# Minibinder edits against a TnsA endonuclease N-terminal domain-containing protein

The target was a TnsA endonuclease N-terminal domain-containing protein from Paenibacillus.

Target sequence: MRHYQLPYTPIVMPRSKKYGNNYWNSKGPKVDRDVILYSDLEYDHWVRIETTPDVIEYCEQPLEITYVLNDKQHRTIFDMCELHRNGSRIFVEVKYEKT

Starting binder sequence: RYIIIRITLTRDDDDDDDDDDDDDDASYTVTVSASRVDGKKPRPIDFTVRFSPSASASRASIARIIAAALRLLLLLLLSQ

A model of the two together, with the target as the first chain:
């Protein structure tokens, strides 16, 4: 049984909620479990953190937050939480910008 | 073109006398940054927003801190 330092459990998302229908399921060596990612951007970021020595652990879709902006309530799920060797937790959101 | 938002939660360990492994009593610095990637070259939008919660952080409290940090970043981006 693997012991994790991060207190997060990956949030499973229905594919119909995301833009596009991308879906990756890959074994993550640093966490010794299957990792599910929902876009090419999330996958590319995951490859980078798996190859970055300072990242010792991570959790995909770790946390949903709610905030109010312009009198509207918004909810977002971060793409990743990285645990770095110095103990820092980095929450990452990567999104496409249309122009 | 895409945006990368990073919220870094760093434990404040400058005090040498603390019981530094207990998250319930820990102080945190929260740093928020965003980078805009336009084709080949990133154009950073470097904001540094720092605040330390005065109370011990739990999972629910950390989520509220992160949400406040994201809201502040988005407000600053809109003001530009």
């Amino acid at each position: 049984m693997r012991h994790y330092q991060l207190p997060y459990t990956p949030i499973v998302m229905p594919r119909s909620k995301k833009y596009g229908n991308n879906y990756w399921n890959s074994k993550g060596p640093k966490v010794d479990r299957d990792v599910i990612l929902y876009s090419d951007l999330e996958y590319d970021h995951w490859v980078r953190i798996e190859t970055t020595p300072d990242v010792i652990e991570y959790c995909e879709q770790p946390l949903e937050i709610t905030y109010v902006l312009n009198d509207k309530q918004h909810r977002t799920i971060f793409d990743m939480c990285e645990l770095h060797r110095n103990g820092s937790r980095i929450f990452v959101e990567v999104k496409y910008e249309k122009t | 073109r895409y945006i990368i938002i990073r919220i870094t939660l760093t434990r404040d360990d400058d005090d040498d006398d603390d019981d530094d492994d207990d998250d319930d009593d820990a102080s945190y610095t929260v740093t928020v940054s965003a980078s805009r990637v336009d084709g080949k070259k990133p154009r950073p939008i470097d904001f540094t927003v720092r605040f330390s919660p005065s109370a011990s952080a739990s999972r629910a409290s950390i989520a509220r801190i992160i949400a406040a940090a994201l809201r502040l970043l988005l407000l600053l981006l809109l003001s530009q």

All structures and binding outcomes here were predicted, and no affinity measurement backs them.

## Step 1: R6G, R36A, R59K, A63F

Editing the starting binder with R6G, R36A, R59K and A63F was predicted to be strongly deleterious. Originally, binder R6 on the first strand lay against target I90, R36 on the second strand formed a salt bridge with target E97, and helix residues R59 and A63 met target P7, Y8 and L63. The variant could not be placed reliably, so its contacts were unknown. Losing the salt bridge or putting glycine in a strand may have hurt. The starting binder remained the current lead.

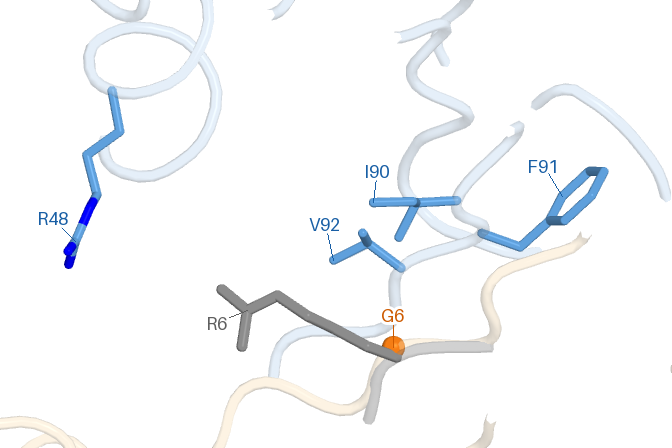
R6G with target R48, I90, F91 and V92; close-ups show the old side chain in gray, the new in orange and target residues in blue. The close-ups each come from a single predicted structure, whose polar contacts are dashed; the description keeps to bonds found in a majority of the models.

## Step 2: R1N, I3L, L9V, L70Y

Predicted affinity increased with R1N, I3L, L9V and L70Y. In the binder's helix, Y70 kept leucine's contacts with target I65 and Y67, reached T76, F78 and E93, and hydrogen-bonded to E93. Tyrosine plausibly suited this partly greasy, partly polar patch, though its effect was not isolated.

Binder N1, L3 and V9 preserved their backbone hydrogen bonds. L3 added side-chain contact with target K95, and V9 leaned on target F91 instead of R89. All four edits entered the current lead.

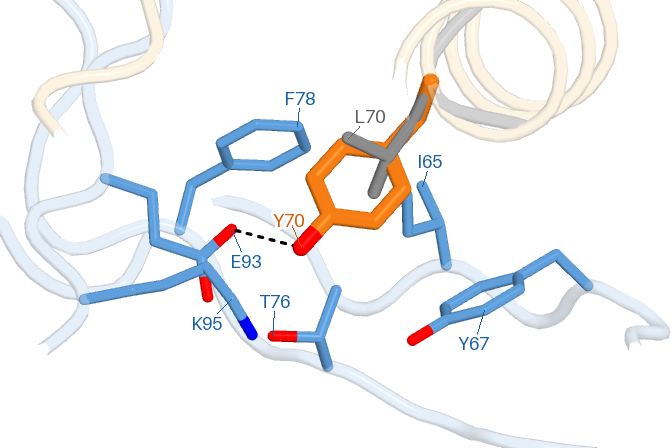
L70Y with target I65, Y67, T76, F78, E93 and K95.

## Step 3: R6H, A67I, R71Q, L78S

Together, R6H, A67I, R71Q and L78S were predicted to be neutral. Binder H6 touched target I90 and V92 as arginine had, and the larger I67 still met only target I65. Binder Q71 traded a hydrogen bond to the target V68 backbone for contact with Y67, while S78 gave up a marginal touch on target L69. Small gains and losses may have cancelled, and none of the edits was kept.

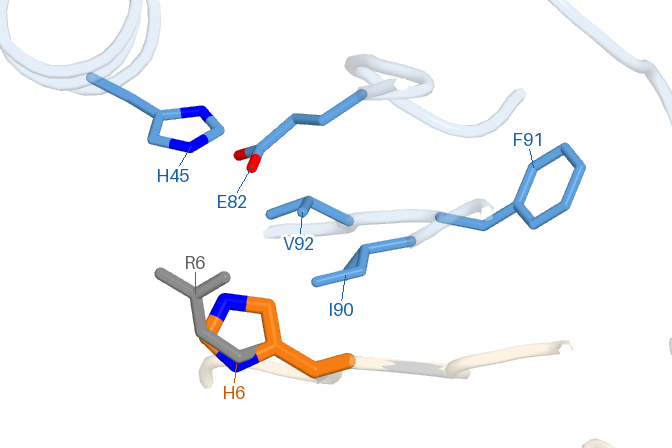
R6H with target H45, E82, I90, F91 and V92.

## Step 4: Y2R, P42E, R59P, L78E

The combination of Y2R, P42E, R59P and L78E was predicted to be beneficial. Binder R2 retained tyrosine's contacts with target V94 and Y96 and added L41, probably using its long aliphatic stem. In the helix, P59 rested against target P7, where arginine no longer made a consistent contact. Binder position 42, on the third strand, stayed off the interface, and E78 only grazed target N70. No edit could be credited alone, and all four joined the current lead.

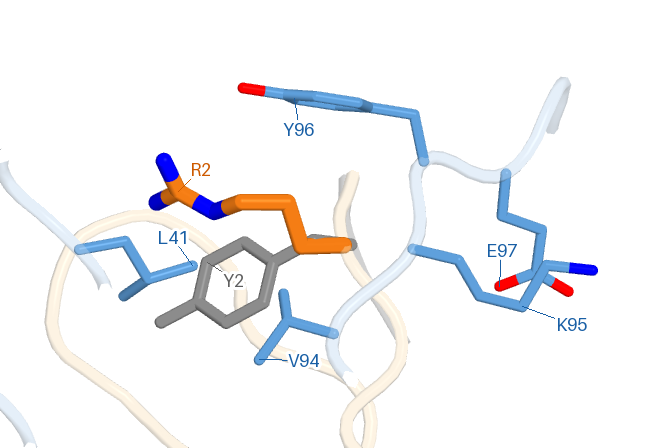
Y2R with target L41, V94, K95, Y96 and E97.

## Step 5: N1S

N1S increased predicted affinity. At the binder's N-terminus, serine kept asparagine's backbone hydrogen bond with target E97 and made a further hydrogen bond to that residue. A short hydroxyl side chain is a good partner for glutamate, which may explain the gain. This variant became the current lead.

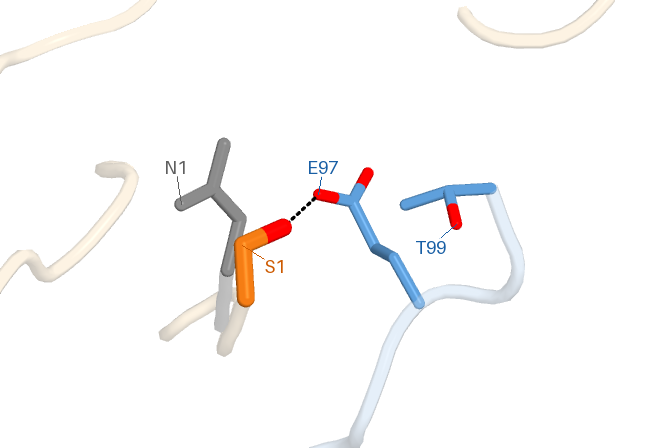
N1S with target E97 and T99.

## Step 6: I7L, T10H, L75P, E78R

Predicted affinity decreased sharply with I7L, T10H, L75P and E78R. Binder L7 maintained its contacts with target F78 and F91, and R78 stayed peripheral. However, H10 lost threonine's hydrogen bond to target S88, and P75 lost leucine's contact with target L69. Proline may also have distorted the helix, since binder R71 released the target V68 backbone. The set was discarded.

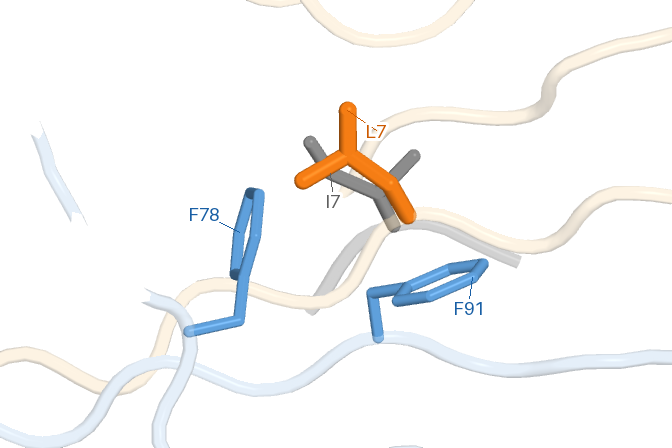
I7L with target F78 and F91.

## Step 7: L75M

On its own, L75M was predicted to be deleterious. Leucine near the end of the binder's helix had sat against target L69, whereas methionine only brushed it. The more flexible chain seemed a poorer fit for this hydrophobic spot, and the current lead kept L75.

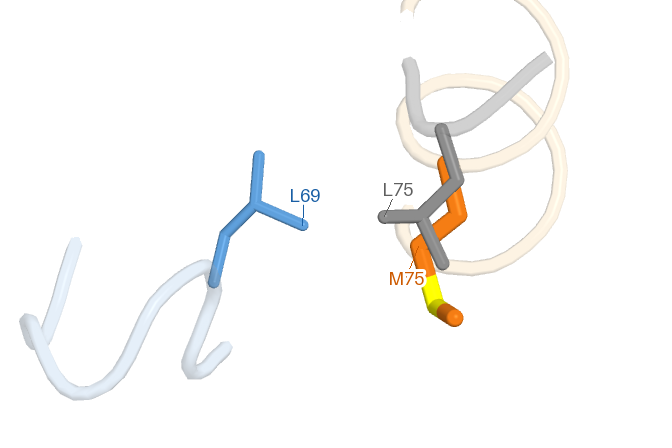
L75M with target L69.

## Step 8: R2A, I5R, A67M, L74A

R2A, I5R, A67M and L74A left predicted affinity about unchanged. Binder A2 still met target L41 but lost V94 and Y96, and A74 hardly reached target Y67 and L69. Meanwhile, binder R5 added a salt bridge to its backbone pairing with target E93, and M67 stayed on target I65. The new charge pair may have offset the lost packing. The current lead stood.

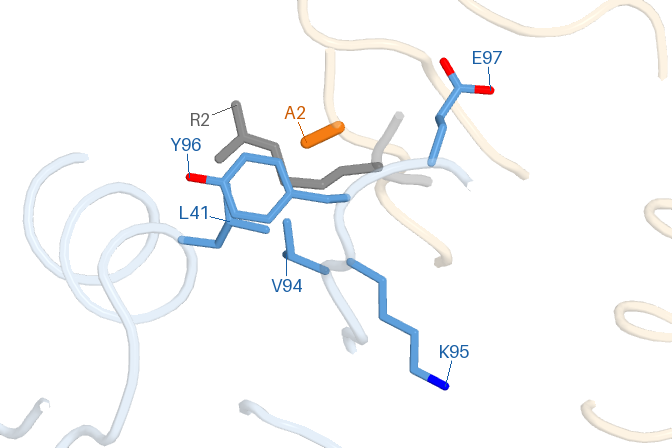
R2A with target L41, V94, K95, Y96 and E97.

## Step 9: D23G

Predicted affinity decreased with D23G. This residue lay in the binder's long acidic loop, and neither aspartate nor glycine had a lasting contact with the target. The contacts did not explain the result, and the edit was dropped.

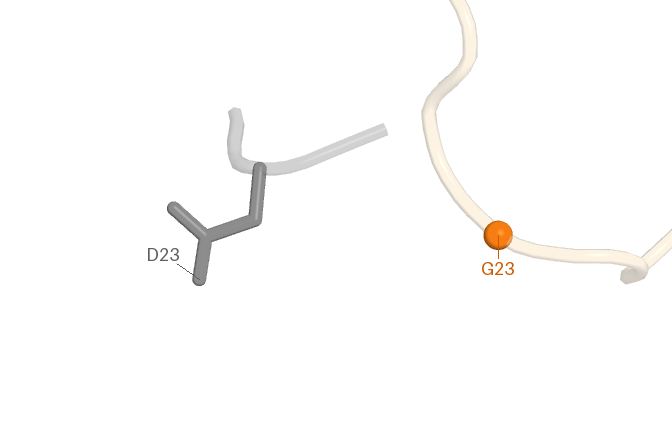
D23G, with the old binder laid onto the new pose and no target residue near enough to draw.

## Step 10: R6F

R6F was predicted to be deleterious. Arginine on the binder's first strand had only skimmed target I90, F91 and V92, while phenylalanine settled against I90 and V92. Elsewhere, binder L3 lost contact with target E97, and binder I66 with target I65. Closer local packing brought no net benefit, for reasons that were unclear, so R6 stayed.

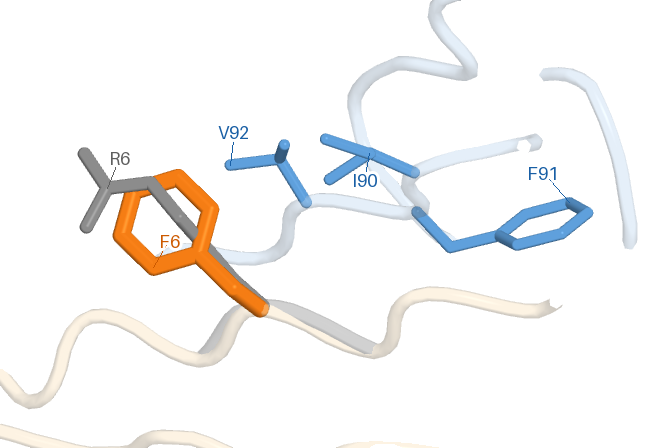
R6F with target I90, F91 and V92.

## Step 11: I62A, A63G, R71K, L74R

A large decrease in predicted affinity followed the helix edits I62A, A63G, R71K and L74R. Binder A62 lost isoleucine's contact with target F91. R74 still touched target Y67, but left L69 and brought a positive charge near K95. Binder K71 preserved the hydrogen bond to the target V68 backbone, while G63 remained marginal and may have loosened the helix. Lost packing and repulsion were both plausible causes, and nothing was carried forward.

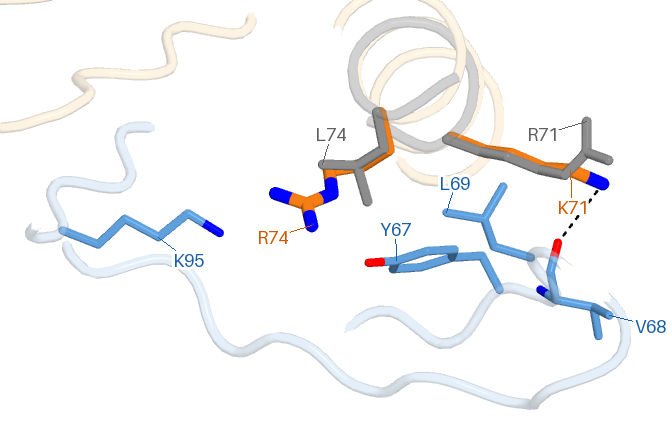
L74R and R71K with target Y67, V68, L69 and K95.

## Step 12: I4W

I4W decreased predicted affinity. Isoleucine on the binder's first strand had touched target V94, and tryptophan extended this to H45 and V92. The wider contact did not account for the loss, though so large a ring may have been awkward beside the paired strands. The current lead retained I4.

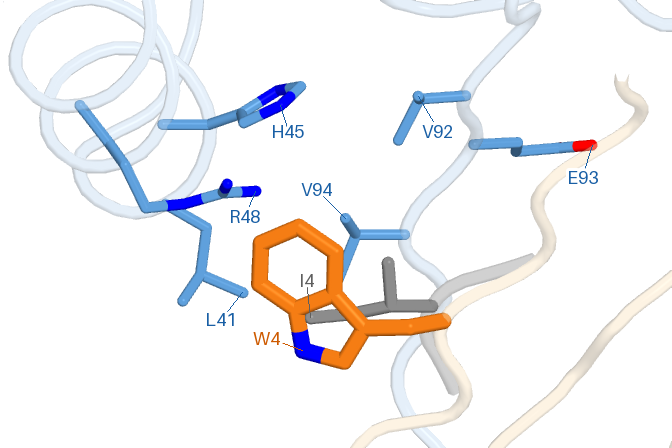
I4W with target L41, H45, R48, V92, E93 and V94.

## Step 13: L3M

The edit L3M was predicted to be deleterious. Like leucine, binder M3 paired with the target K95 backbone and lay against E97. These matching contacts offered no explanation, although methionine generally pays more for being held still. Leucine was kept.

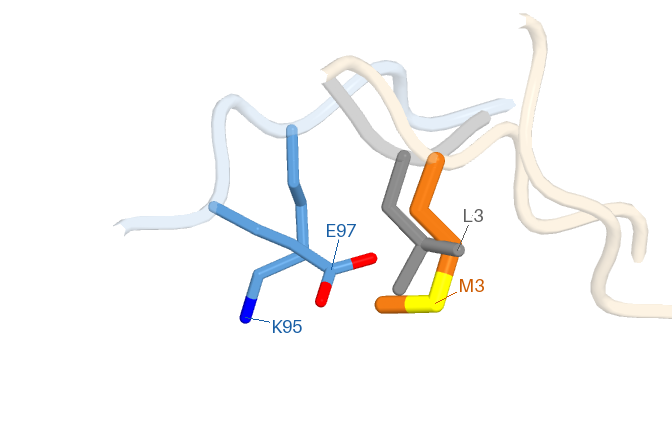
L3M with target K95 and E97.

## Step 14: I4V, I62T, I66V, Y70K

As a group, I4V, I62T, I66V and Y70K were predicted to be strongly deleterious. Binder V4 and T62 still touched target V94 and F91, respectively, but V66 no longer reached target L63 or I65. Binder K70 lost tyrosine's contact with target F78, gaining a hydrogen bond to T76 and a salt bridge with E93. These polar bonds apparently could not make up for thinner hydrophobic packing, and the current lead was unchanged.

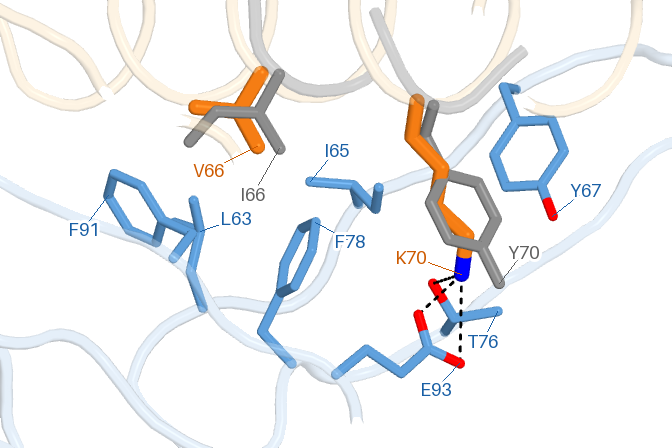
Y70K and I66V with target L63, I65, Y67, T76, F78, F91 and E93.

## Step 15: R36L

With R36L alone, predicted affinity decreased steeply. Leucine on the binder's second strand still touched target E97 but could not form arginine's salt bridge. A nonpolar neighbour likely left that carboxylate poorly compensated, which also fitted the loss in step 1. R36 stayed in the current lead.

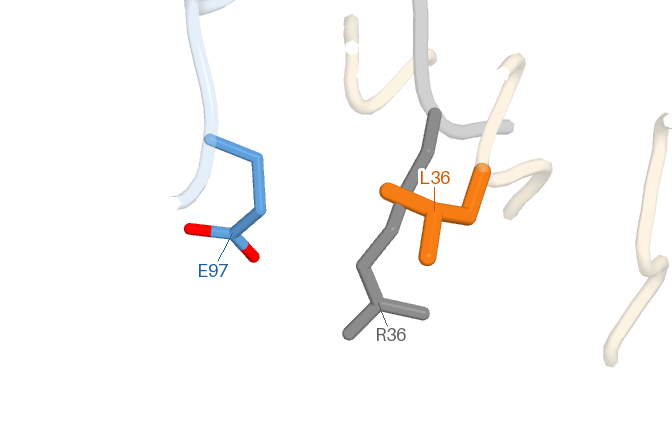
R36L with target E97.

## Step 16: I62P

I62P was predicted to be deleterious. Proline gave up isoleucine's contact with target F91, and binder P59 and L74 came away from target P7 and L69. Lacking a backbone NH, proline may have disturbed the helix as well as removing packing. It was not adopted.

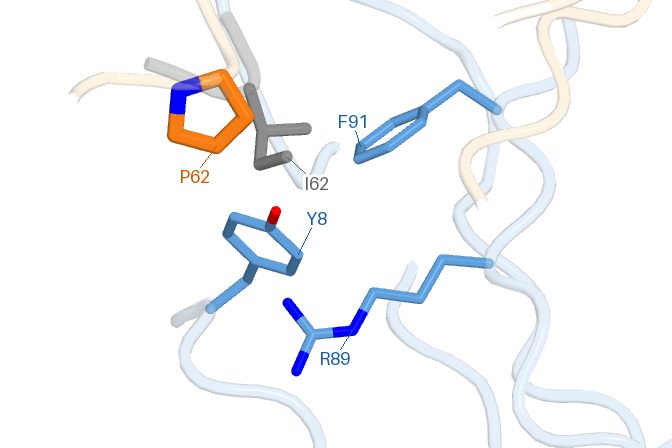
I62P with target Y8, R89 and F91.

## Step 17: L74V

Predicted affinity decreased with L74V, although binder V74 touched target Y67 and L69 just as leucine had. Side-chain length was an unconvincing cause, since alanine had been tolerated within the step 8 set. Valine's β-branching, which suits helices poorly, may have mattered more. L74 was retained.

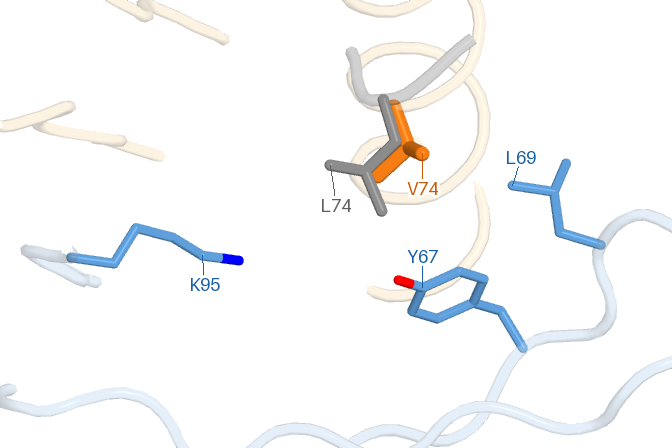
L74V with target Y67, L69 and K95.

## Step 18: V9D, R36N, I62F, L74M

The set V9D, R36N, I62F and L74M was predicted to be highly deleterious. Binder D9 exchanged contact with target F91 for a salt bridge with R89, and F62 met both of those residues. Binder M74 held target Y67 but lost L69, and N36 lost the salt bridge to target E97. Given step 15, that last change was a likely contributor. None of the edits was kept.

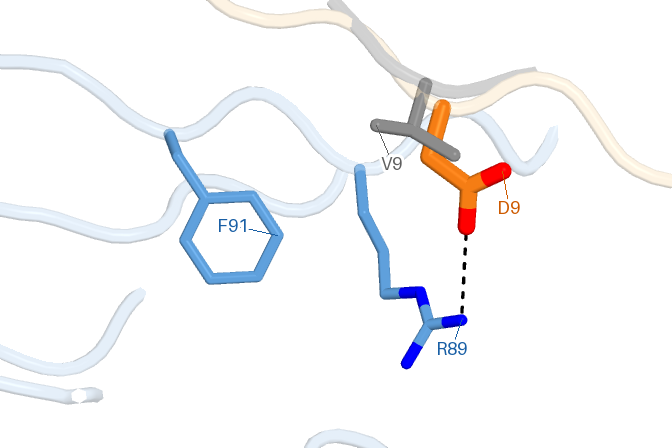
V9D with target R89 and F91.

## Step 19: S1N, R2Y, A68R, R71Q

S1N, R2Y, A68R and R71Q were together predicted to be neutral. Binder N1 lost serine's extra hydrogen bond to target E97 but touched T99, and Y2 covered target L41, V94 and Y96 as arginine had. Binder Q71 kept the hydrogen bond to the target V68 backbone, while position 68 of the binder stayed clear of the interface. Other changes may have masked the cost of losing serine, and the current lead stood.

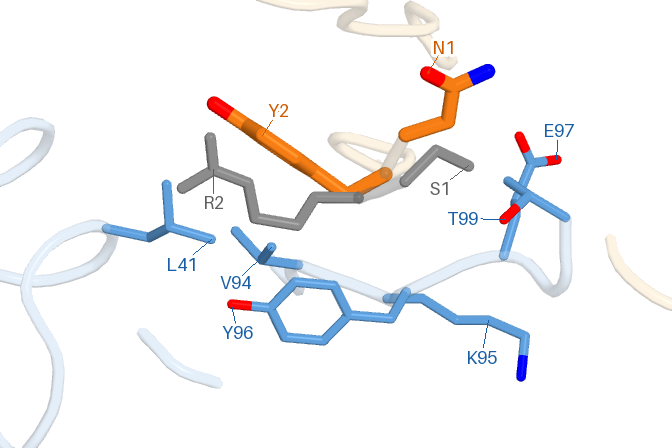
R2Y and S1N with target L41, V94, K95, Y96, E97 and T99.

## The final lead

The best design came from step 5, with a confidently modelled interface and predicted affinity far above the start. Its net edits were R1S, Y2R, I3L, L9V, P42E, R59P, L70Y and L78E.

Final binder sequence: SRLIIRITVTRDDDDDDDDDDDDDDASYTVTVSASRVDGKKERPIDFTVRFSPSASASPASIARIIAAAYRLLLLLLESQ

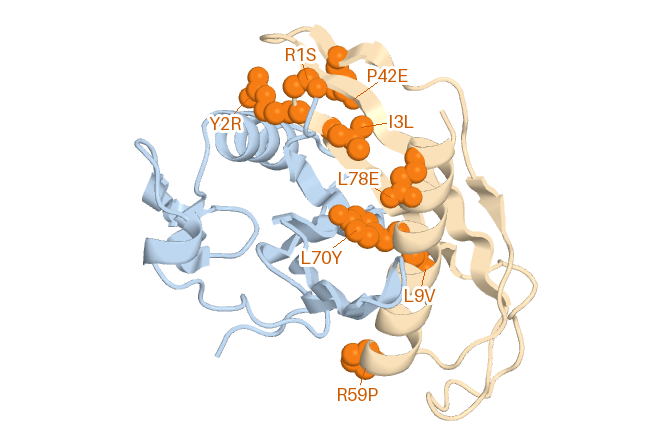
The final complex, with the target pale blue, the binder pale orange and side chains that differ from the start as orange spheres.

## What the predictions favored

The predictions favored a binder strand whose residues 1, 3, 5, 7 and 9 paired through their backbones with target E97, K95, E93, F91 and R89. Medium aliphatic side chains suited binder positions 3, 4, 7 and 9, with T10 hydrogen-bonding to target S88. Target E97 preferred polar partners: serine at binder position 1 and, most clearly, arginine at 36.

In the binder's helix, the favored arrangement placed I62 and I66 on the hydrophobic surface around target F91, Y70 across target I65, Y67, F78 and E93, and L74 and L75 against target L69. Support for I66 and Y70 came only from combined edits. Binder positions 2, 67 and 71 appeared more tolerant.

The predictions argued against removing R36, placing proline at binder position 62 or 75, bulky aromatics at 4 or 6, methionine at 3 or 75, and valine or possibly a positive charge at 74. Extra contacts alone did not ensure higher predicted affinity, and even a loop edit away from the interface could lower it.